Replacements in a minibinder against a Chryseobacterium rhodanese domain

A loop valine, followed directly by a proline and a glutamate, is the landmark of this site on the rhodanese domain-containing protein from Chryseobacterium. Around it lie other nonpolar side chains, acids and amides. The structures and outcomes below are plausible model predictions, none checked by measurement.

Target sequence: MRNQIWGFIFVTSALLSACKTSTTATAQNNALPNIKEVVNSNDVTLVDVRVPEQYKEGTAKNAINIPLADIQSNIGSLKGKKVVVFCNKGIQADQAVQILKKNGVDVYDGTSWKNVKAIQEENAAPK

Starting binder, 89 residues: DNADRIERLISDAQVIAYKNHKKPRMSRRDRRQLVRLLRQLLRALKRDPKLYRKFGGPIRMHIRRVAGGRTSSAVLKALLLVLVAIQRQ

Here is the predicted structure of the unmutated complex.
């Protein structure tokens, strides 16, 4: 039979993953590819689609409130704008995205107001 | 997961309650849907003893009001506040 030690090579080479000399700040690209850029753009319209009672307790900076039930009647005011929608956990935002996309609005899903606010705060951090 | 179910039920109930809070009358379809959502919410709350103790009574009260045709702006606003209070937990 063969005297080859192919199995031993794997045992001795298990340490190849030790090369981690790049300690620069990790680019977090796990969010939607362009959501961070869109949220921080100068021409964005940030729309909180929650009920006003939640919106009043806190939302992302500069967000307007158009509750999901009112999105259909507000399509005209959103056409031609770069729109990010968000809510508490993304459920109402997903529904708003469906309506707005069907009607030709340039809309992005911000998921939650906390996610959008965190993106804003990351951009505003001291340099 | 029961927390995600509660959030989905609250979200759907808030849409209907807000839609109708300034209308003189809620449609029969919306009223039935809201009652259905609130009953499902009550069942989900029963699986969480802390939430049920605090919010079970208020949710049962709103089920009776909405099923009985009591859907005034004040009733629906009070329901919206209860739903938001649950989300705050």
């Amino acid at each position: 039979m063969r005297n080859q030690i192919w199995g031993f090579i794997f045992v001795t080479s298990a340490l190849l993953s030790a090369c981690k000399t790049s300690t620069t700040a990790t680019a977090q690209n796990n969010a939607l590819p362009n959501i961070k850029e869109v949220v921080n753009s100068n021409d964005v319209t940030l729309v909180d689609v929650r009920v006003p009672e939640q919106y009043k307790e806190g939302t992302a900076k500069n967000a307007i409130n158009i509750p999901l039930a009112d999105i259909q009647s507000n399509i005209g005011s959103l056409k031609g704008k770069k729109v990010v929608v968000f809510c508490n956990k993304g459920i109402q935002a997903d529904q708003a995205v469906q309506i707005l996309k069907k009607n030709g609005v340039d809309v992005y899903d911000g998921t939650s107001w906390k996610n959008v606010k965190a993106i804003q705060e990351e951009n505003a951090a001291p340099k | 997961d029961n927390a995600d179910r509660i959030e989905r039920l609250i979200s759907d109930a808030q849409v209907i309650a807000y839609k109708n809070h300034k209308k003189p009358r809620m449609s029969r379809r919306d009223r039935r849907q809201l009652v259905r959502l609130l009953r499902q919410l009550l069942r989900a709350l029963k699986r969480d003893p802390k939430l049920y103790r605090k919010f079970g009574g208020p949710i049962r009260m709103h089920i009776r009001r909405v099923a009985g045709g009591r859907t005034s702006s004040a009733v629906l606003k009070a329901l919206l506040l209860v739903l938001v209070a649950i989300q705050r937990q």

The binder meets the site with two helices. On helix 1, E7 hydrogen bonds to target N88, S11 to target Q92, and Y18 to target D70, while Q14, V15 and Y18 cover nonpolar target residues. On helix 4, L80 and L81 lie against target E53, V84 and Q87 meet target Q54, and R88 pairs with target E57. Every replacement is in the binder, and each design is built on and compared with the reference, the best binder up to that point.

Design 1. The predicted call for D12->N/L80->I is that binding is sharply down. In the reference, D12 on helix 1 grazes target Q95 and L80 on helix 4 rests against target E53. Asparagine removes a charge, and isoleucine branches closer to the backbone, which may fit a helix less well. The model cannot place this variant reliably, and the two effects cannot be separated. The start remains the reference.

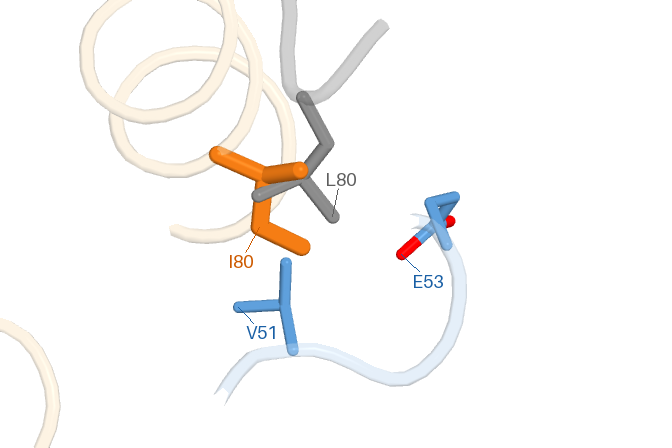
L80->I near target V51 and E53, with the old side chain gray, the new one orange and target residues blue. In every panel, a dashed line is a polar contact in that particular model; some don't hold up in repeat predictions, and the text doesn't count them.

Design 2. The modelled effect of D12->N/H21->K on binding is a large reduction. Both positions are on helix 1, where D12 only brushes target Q95 and H21 has no lasting partner. The pair makes the binder more positive and leaves its docking uncertain. Such marginal contacts do not explain the loss, and neither replacement is kept.

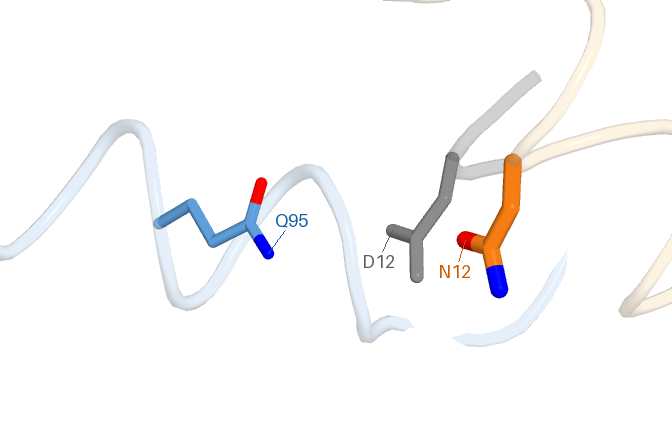
D12->N beside target Q95.

Design 3. Were the binder to take on H21->K/L80->I, the expected result would be a severe loss of binding. Of the two original residues, only L80 holds a steady contact, with target E53, and no dependable complex emerges after the change. That casts suspicion on isoleucine, but design 2 fares as badly without it. The reference stands.

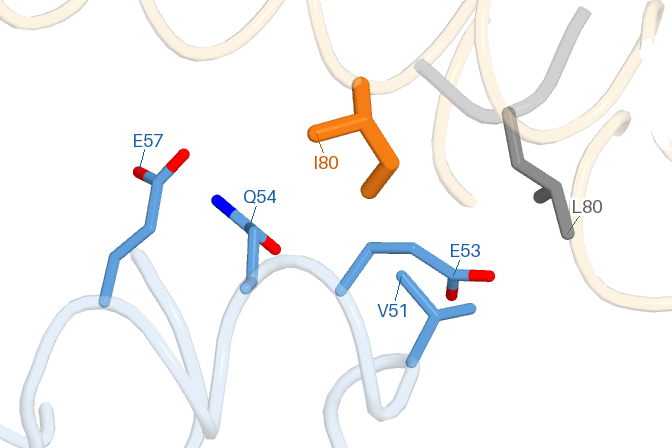
L80->I laid onto the reference pose, with target V51, E53, Q54 and E57.

Design 4. Following R8->V/L80->M, predicted affinity decreases steeply. R8 on helix 1 skims target I91, and valine is much shorter and less suited to a helix. Methionine keeps position 80 nonpolar but is more flexible than the leucine lying against target E53. With no trustworthy pose, either could be responsible, and both are dropped.

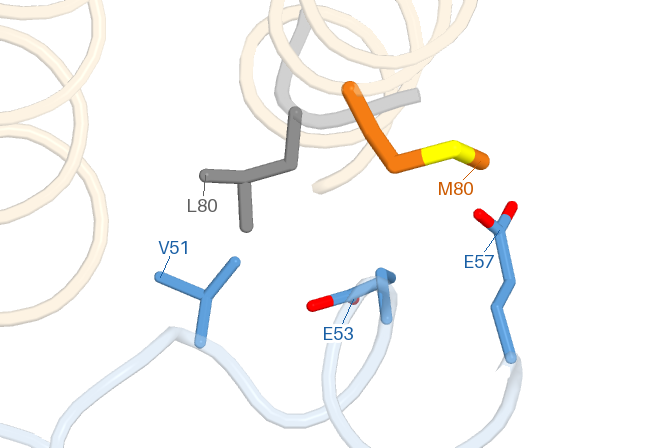
L80->M laid onto the reference pose, with target V51, E53 and E57.

Design 5. For K46->R/L80->I, the computed direction of binding is strongly downward. K46 on helix 2 makes no regular contact with the target, and arginine preserves its charge. The model again finds no convincing complex, so disturbing the fit of L80 against target E53 seems the likelier cause, though it is not isolated. The reference is unchanged.

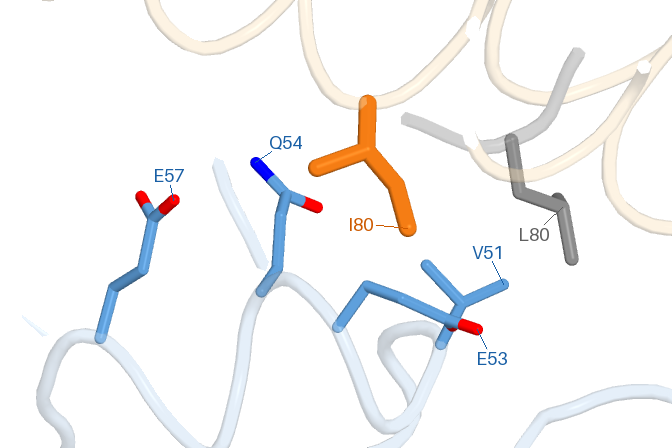
L80->I laid onto the reference pose, among target V51, E53, Q54 and E57.

Design 6. Variant H21->K/K77->R behaves in the model as an improved binder. Neither original residue has a stable partner. Now K21 on helix 1 forms a salt bridge with target E53, and R77 on helix 4 just reaches the same glutamate. Binder K22 also gains a salt bridge with target D70, and binder Y18 a contact with target A69. Long positive side chains plausibly suit this acidic edge, but the gain belongs to the pair, since K21 also appears in designs 2 and 3. This becomes the reference.

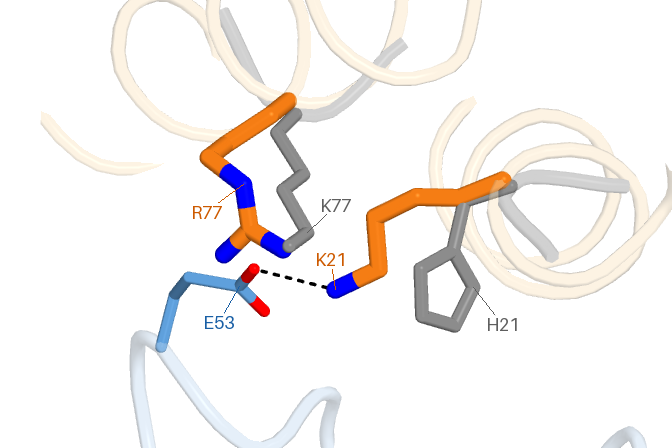
H21->K/K77->R near target E53.

Design 7. The predicted call for S11->A is that binding is down. Alanine at this helix 1 position keeps both the backbone hydrogen bond and the close contact that serine makes with target Q92. The contacts therefore do not explain the loss. The hydroxyl may simply suit the neighbouring amide better than a bare methyl group does. Serine stays.

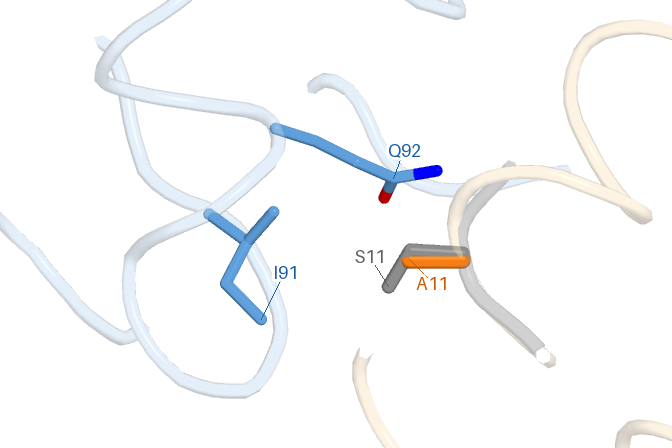
S11->A beside target I91 and Q92.

Design 8. Judged against the reference, the computed effect of E7->L/L81->K on binding is a large reduction. E7 on helix 1 hydrogen bonds to target N88 and lies along target K89 and I91, and leucine cannot make that bond. On helix 4, lysine replaces the nonpolar surface that L81 presents to target E53. Although that could offer a charge pair, the variant has no well-defined binding position and is set aside.

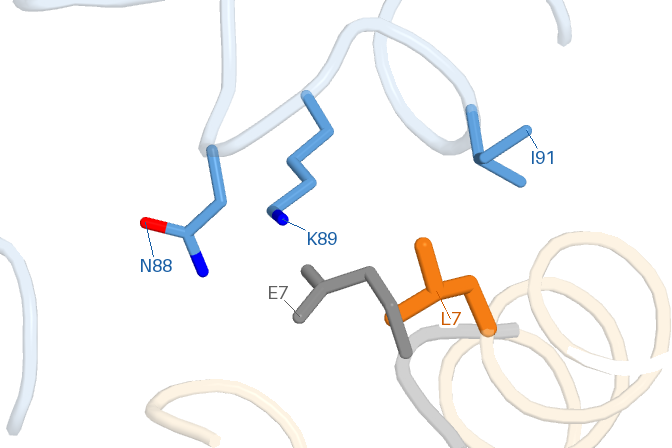
E7->L near target N88, K89 and I91.

Design 9. Were the binder to adopt L80->A/Q87->R, the model would expect a heavy loss of binding. Both replacements are on helix 4. Alanine removes most of the side chain resting on target E53, while arginine puts a longer, charged group where Q87 hydrogen bonds to target Q54. The docking becomes unreliable, for either reason or both, and the reference holds.

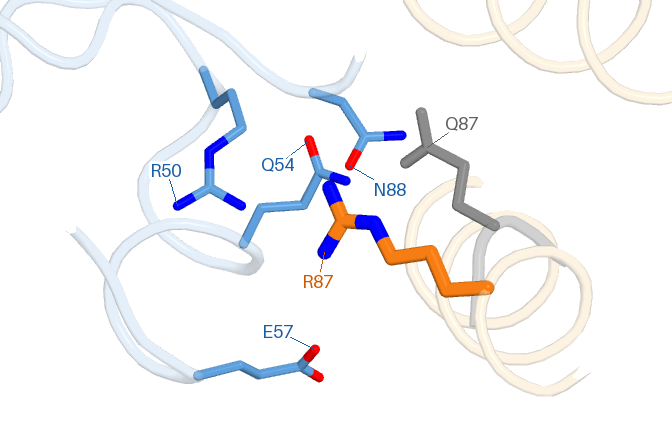
Q87->R laid onto the reference pose, with target R50, Q54, E57 and N88.

Design 10. With Q87->K/R88->L, predicted affinity falls far below that of the reference. These residues tie the end of helix 4 to the target, Q87 by a hydrogen bond to target Q54 and R88 by a salt bridge with target E57. Lysine cannot accept a hydrogen bond as an amide can, and leucine has no charge. Moving the positive charge back one position apparently does not compensate, as no settled pose results. Neither is kept.

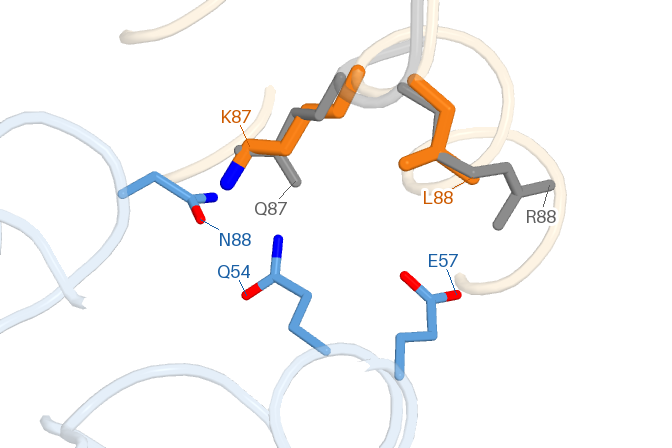
Q87->K/R88->L near target Q54, E57 and N88.

Design 11. For D12->N/R25->S, the modelled direction of binding is upward. N12 grazes target Q95 much as aspartate does, and loop position 25 has no consistent partner before or after. The visible gain is nearby, where binder S11 settles against target I91. This hardly explains the result, and neither replacement can take the credit alone. N12 with K21 fares poorly in design 2, so the surrounding sequence seems to matter. Both replacements enter the reference.

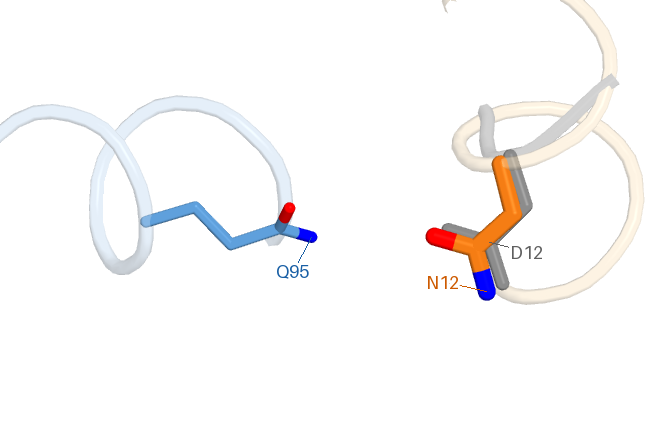
D12->N next to target Q95.

Design 12. Variant Q14->W/Q87->S is predicted to be a badly compromised binder. In the current reference, Q14 on helix 1 hydrogen bonds to target Q92, and Q87 on helix 4 to target Q54. Tryptophan may crowd the first site, and serine may be too short to span the second. The model gives no credible complex to distinguish these ideas, and both glutamines stay.

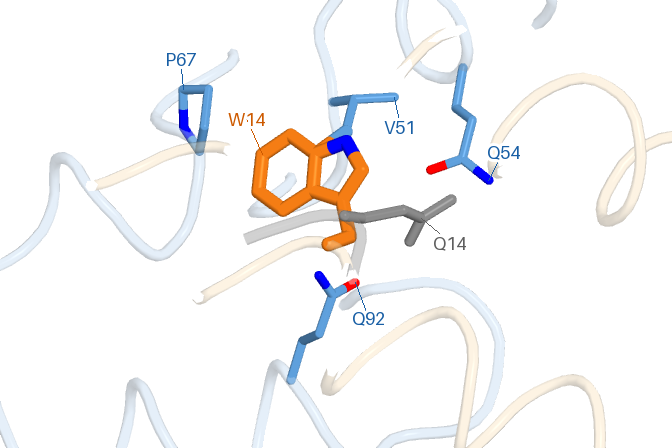
Q14->W near target V51, Q54, P67 and Q92.

Design 13. The computed call for Y18->W/L80->W is that binding is far down. Y18 on helix 1 nestles against target V51, P52, P67, A69 and D70, and hydrogen bonds to that aspartate. Tryptophan enlarges the ring and removes the hydroxyl, while a second tryptophan adds bulk where L80 meets target E53. Crowding could explain why the binder can no longer be placed with confidence. The reference is retained.

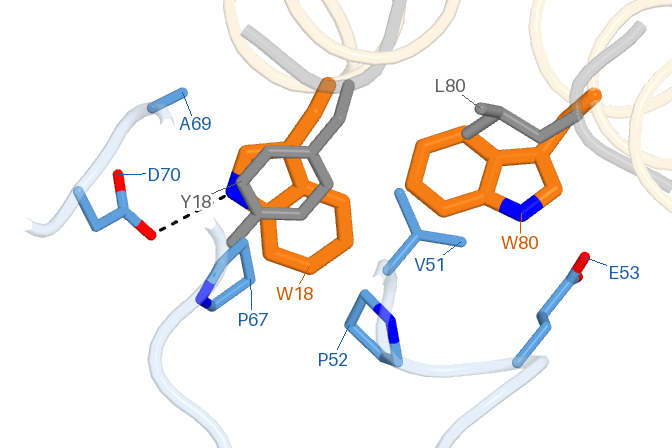
Y18->W/L80->W with target V51, P52, E53, P67, A69 and D70.

Design 14. The predicted effect of I10->V on binding is an improvement. Neither residue at this helix 1 position keeps contact with the target, yet the interface shifts. Binder L80 now rests on target V51, and binder Q87 against target N88. Binder L81 leaves target E53, and binder Y18 lies less closely against target D70 while keeping its hydrogen bond. Removing a methyl group may let the helices reseat, giving L80 a nonpolar partner better suited to it than glutamate. V10 joins the reference.

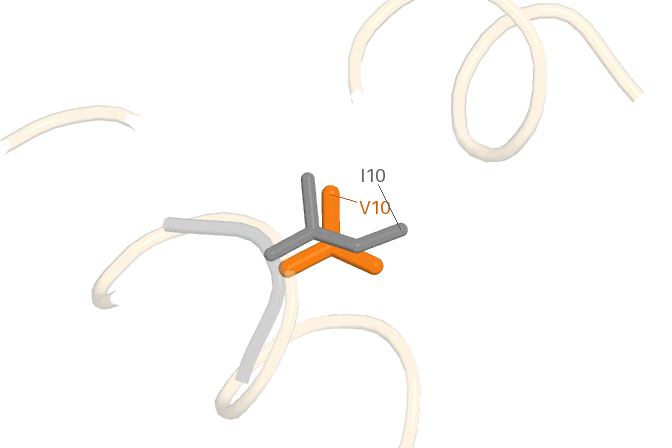
I10->V, with no target residue close enough to be drawn.

Design 15. Were the binder to carry E7->L/S11->L, the expected result would be a major loss of binding. E7 hydrogen bonds to target N88 and lies beside target K89, whose charge complements its own. S11 sits close against target I91 and Q92, with a backbone hydrogen bond to the latter. Leucines remove the polar groups and may overfill position 11. No reliable pose remains, and the pair is discarded.

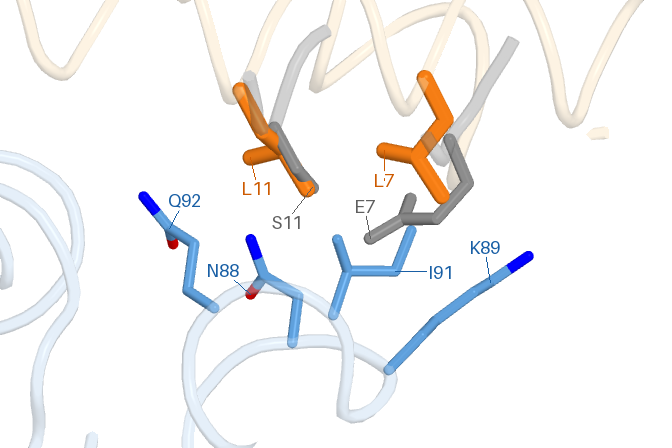
E7->L/S11->L near target N88, K89, I91 and Q92.

Design 16. After Q14->H/R88->A, modelled affinity decreases greatly. Histidine can form hydrogen bonds, but its rigid ring may not reach target Q92 as Q14 does. Alanine cannot replace the salt bridge from R88 to target E57. With a polar link on each helix altered, the binder's placement is uncertain and the blame cannot be divided. The reference stands.

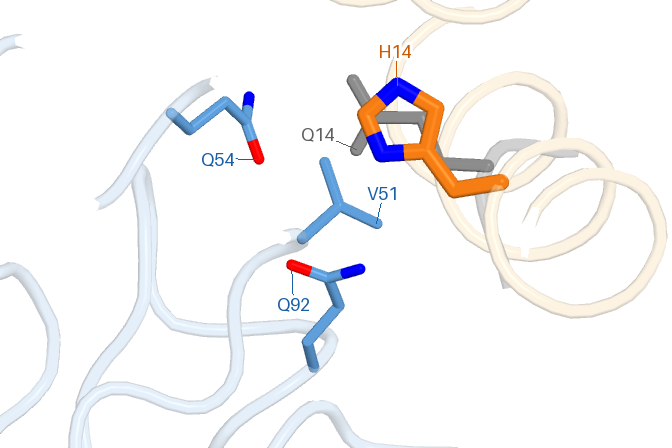
Q14->H near target V51, Q54 and Q92.

Design 17. For L80->K, the predicted direction of binding is steeply downward. L80 now lies against target V51, and this replacement alone is enough to leave the complex unresolved. Lysine brings a charge to a nonpolar contact, which nearby target E53 apparently cannot offset. Isoleucine, methionine, alanine and tryptophan also fare poorly here, always alongside another replacement, suggesting that leucine's shape matters as well as its hydrophobicity. Leucine stays.

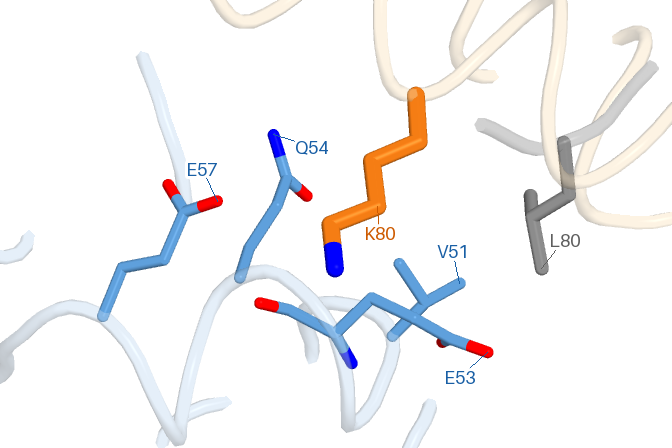
L80->K laid onto the reference pose, with target V51, E53, Q54 and E57.

Design 18. Variant R88->E behaves in the model as a weaker binder. The salt bridge from the end of helix 4 to target E57 disappears, and glutamate finds no lasting partner. Loss of that attraction, perhaps with added repulsion, is the likely cause. The drop is milder than in designs 10 and 16, hinting that the accompanying replacements contribute there. Arginine stays.

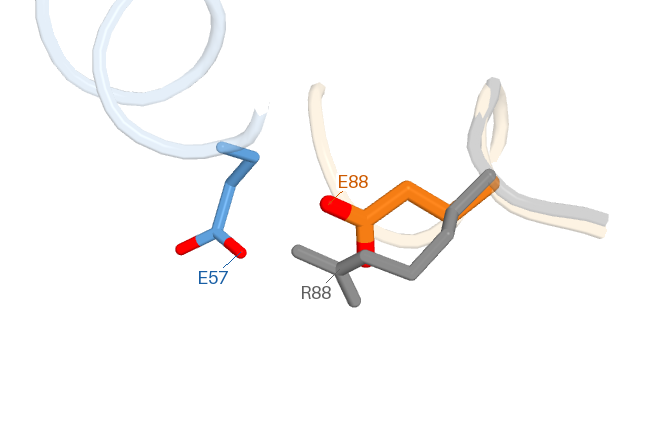
R88->E near target E57.

The best binder overall is design 14, which carries I10->V/D12->N/H21->K/R25->S/K77->R and is predicted to bind far better than the start, with a confidently modelled interface.

Final binder: DNADRIERLVSNAQVIAYKNKKKPSMSRRDRRQLVRLLRQLLRALKRDPKLYRKFGGPIRMHIRRVAGGRTSSAVLRALLLVLVAIQRQ

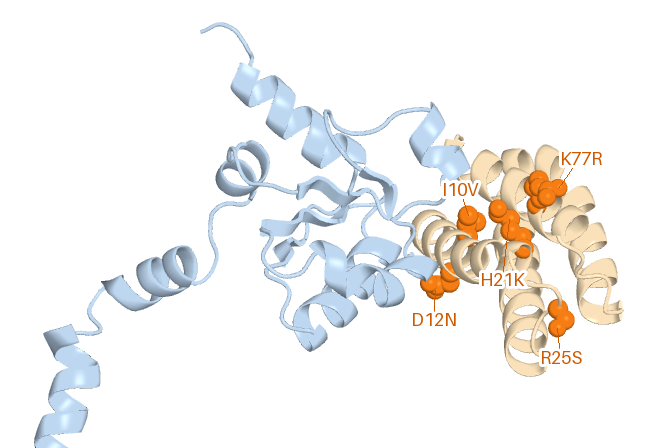
The whole final complex, with the target pale blue, the binder pale orange and side chains that differ from the start as orange spheres.

The predictions favor a nonpolar centre bordered by matched polar groups. In the final binder, Y18 covers target V51, P52, P67 and A69 and bonds to target D70. L80 also meets target V51, V15 meets target L68 and Q92, R8 lies against target I91, and V84 against target Q54. The target's amides take polar partners: binder E7 for target N88, small S11 and Q14 for target Q92, N12 for target Q95, and Q87 for target Q54. Its acids take positive side chains, binder R88 for target E57 and K22 for target D70. The bridge from binder K21 to target E53 is absent from the final model, so it appears less essential.

Single replacements give the clearest guidance: the predictions favor leucine over lysine at binder position 80, serine over alanine at 11, arginine over glutamate at 88, and valine over isoleucine at 10, outside the direct contacts. Paired replacements argue more tentatively against other shapes at 80, larger rings at 18, rings at 14, leucine at 7 or 11, and giving up the amide at 87.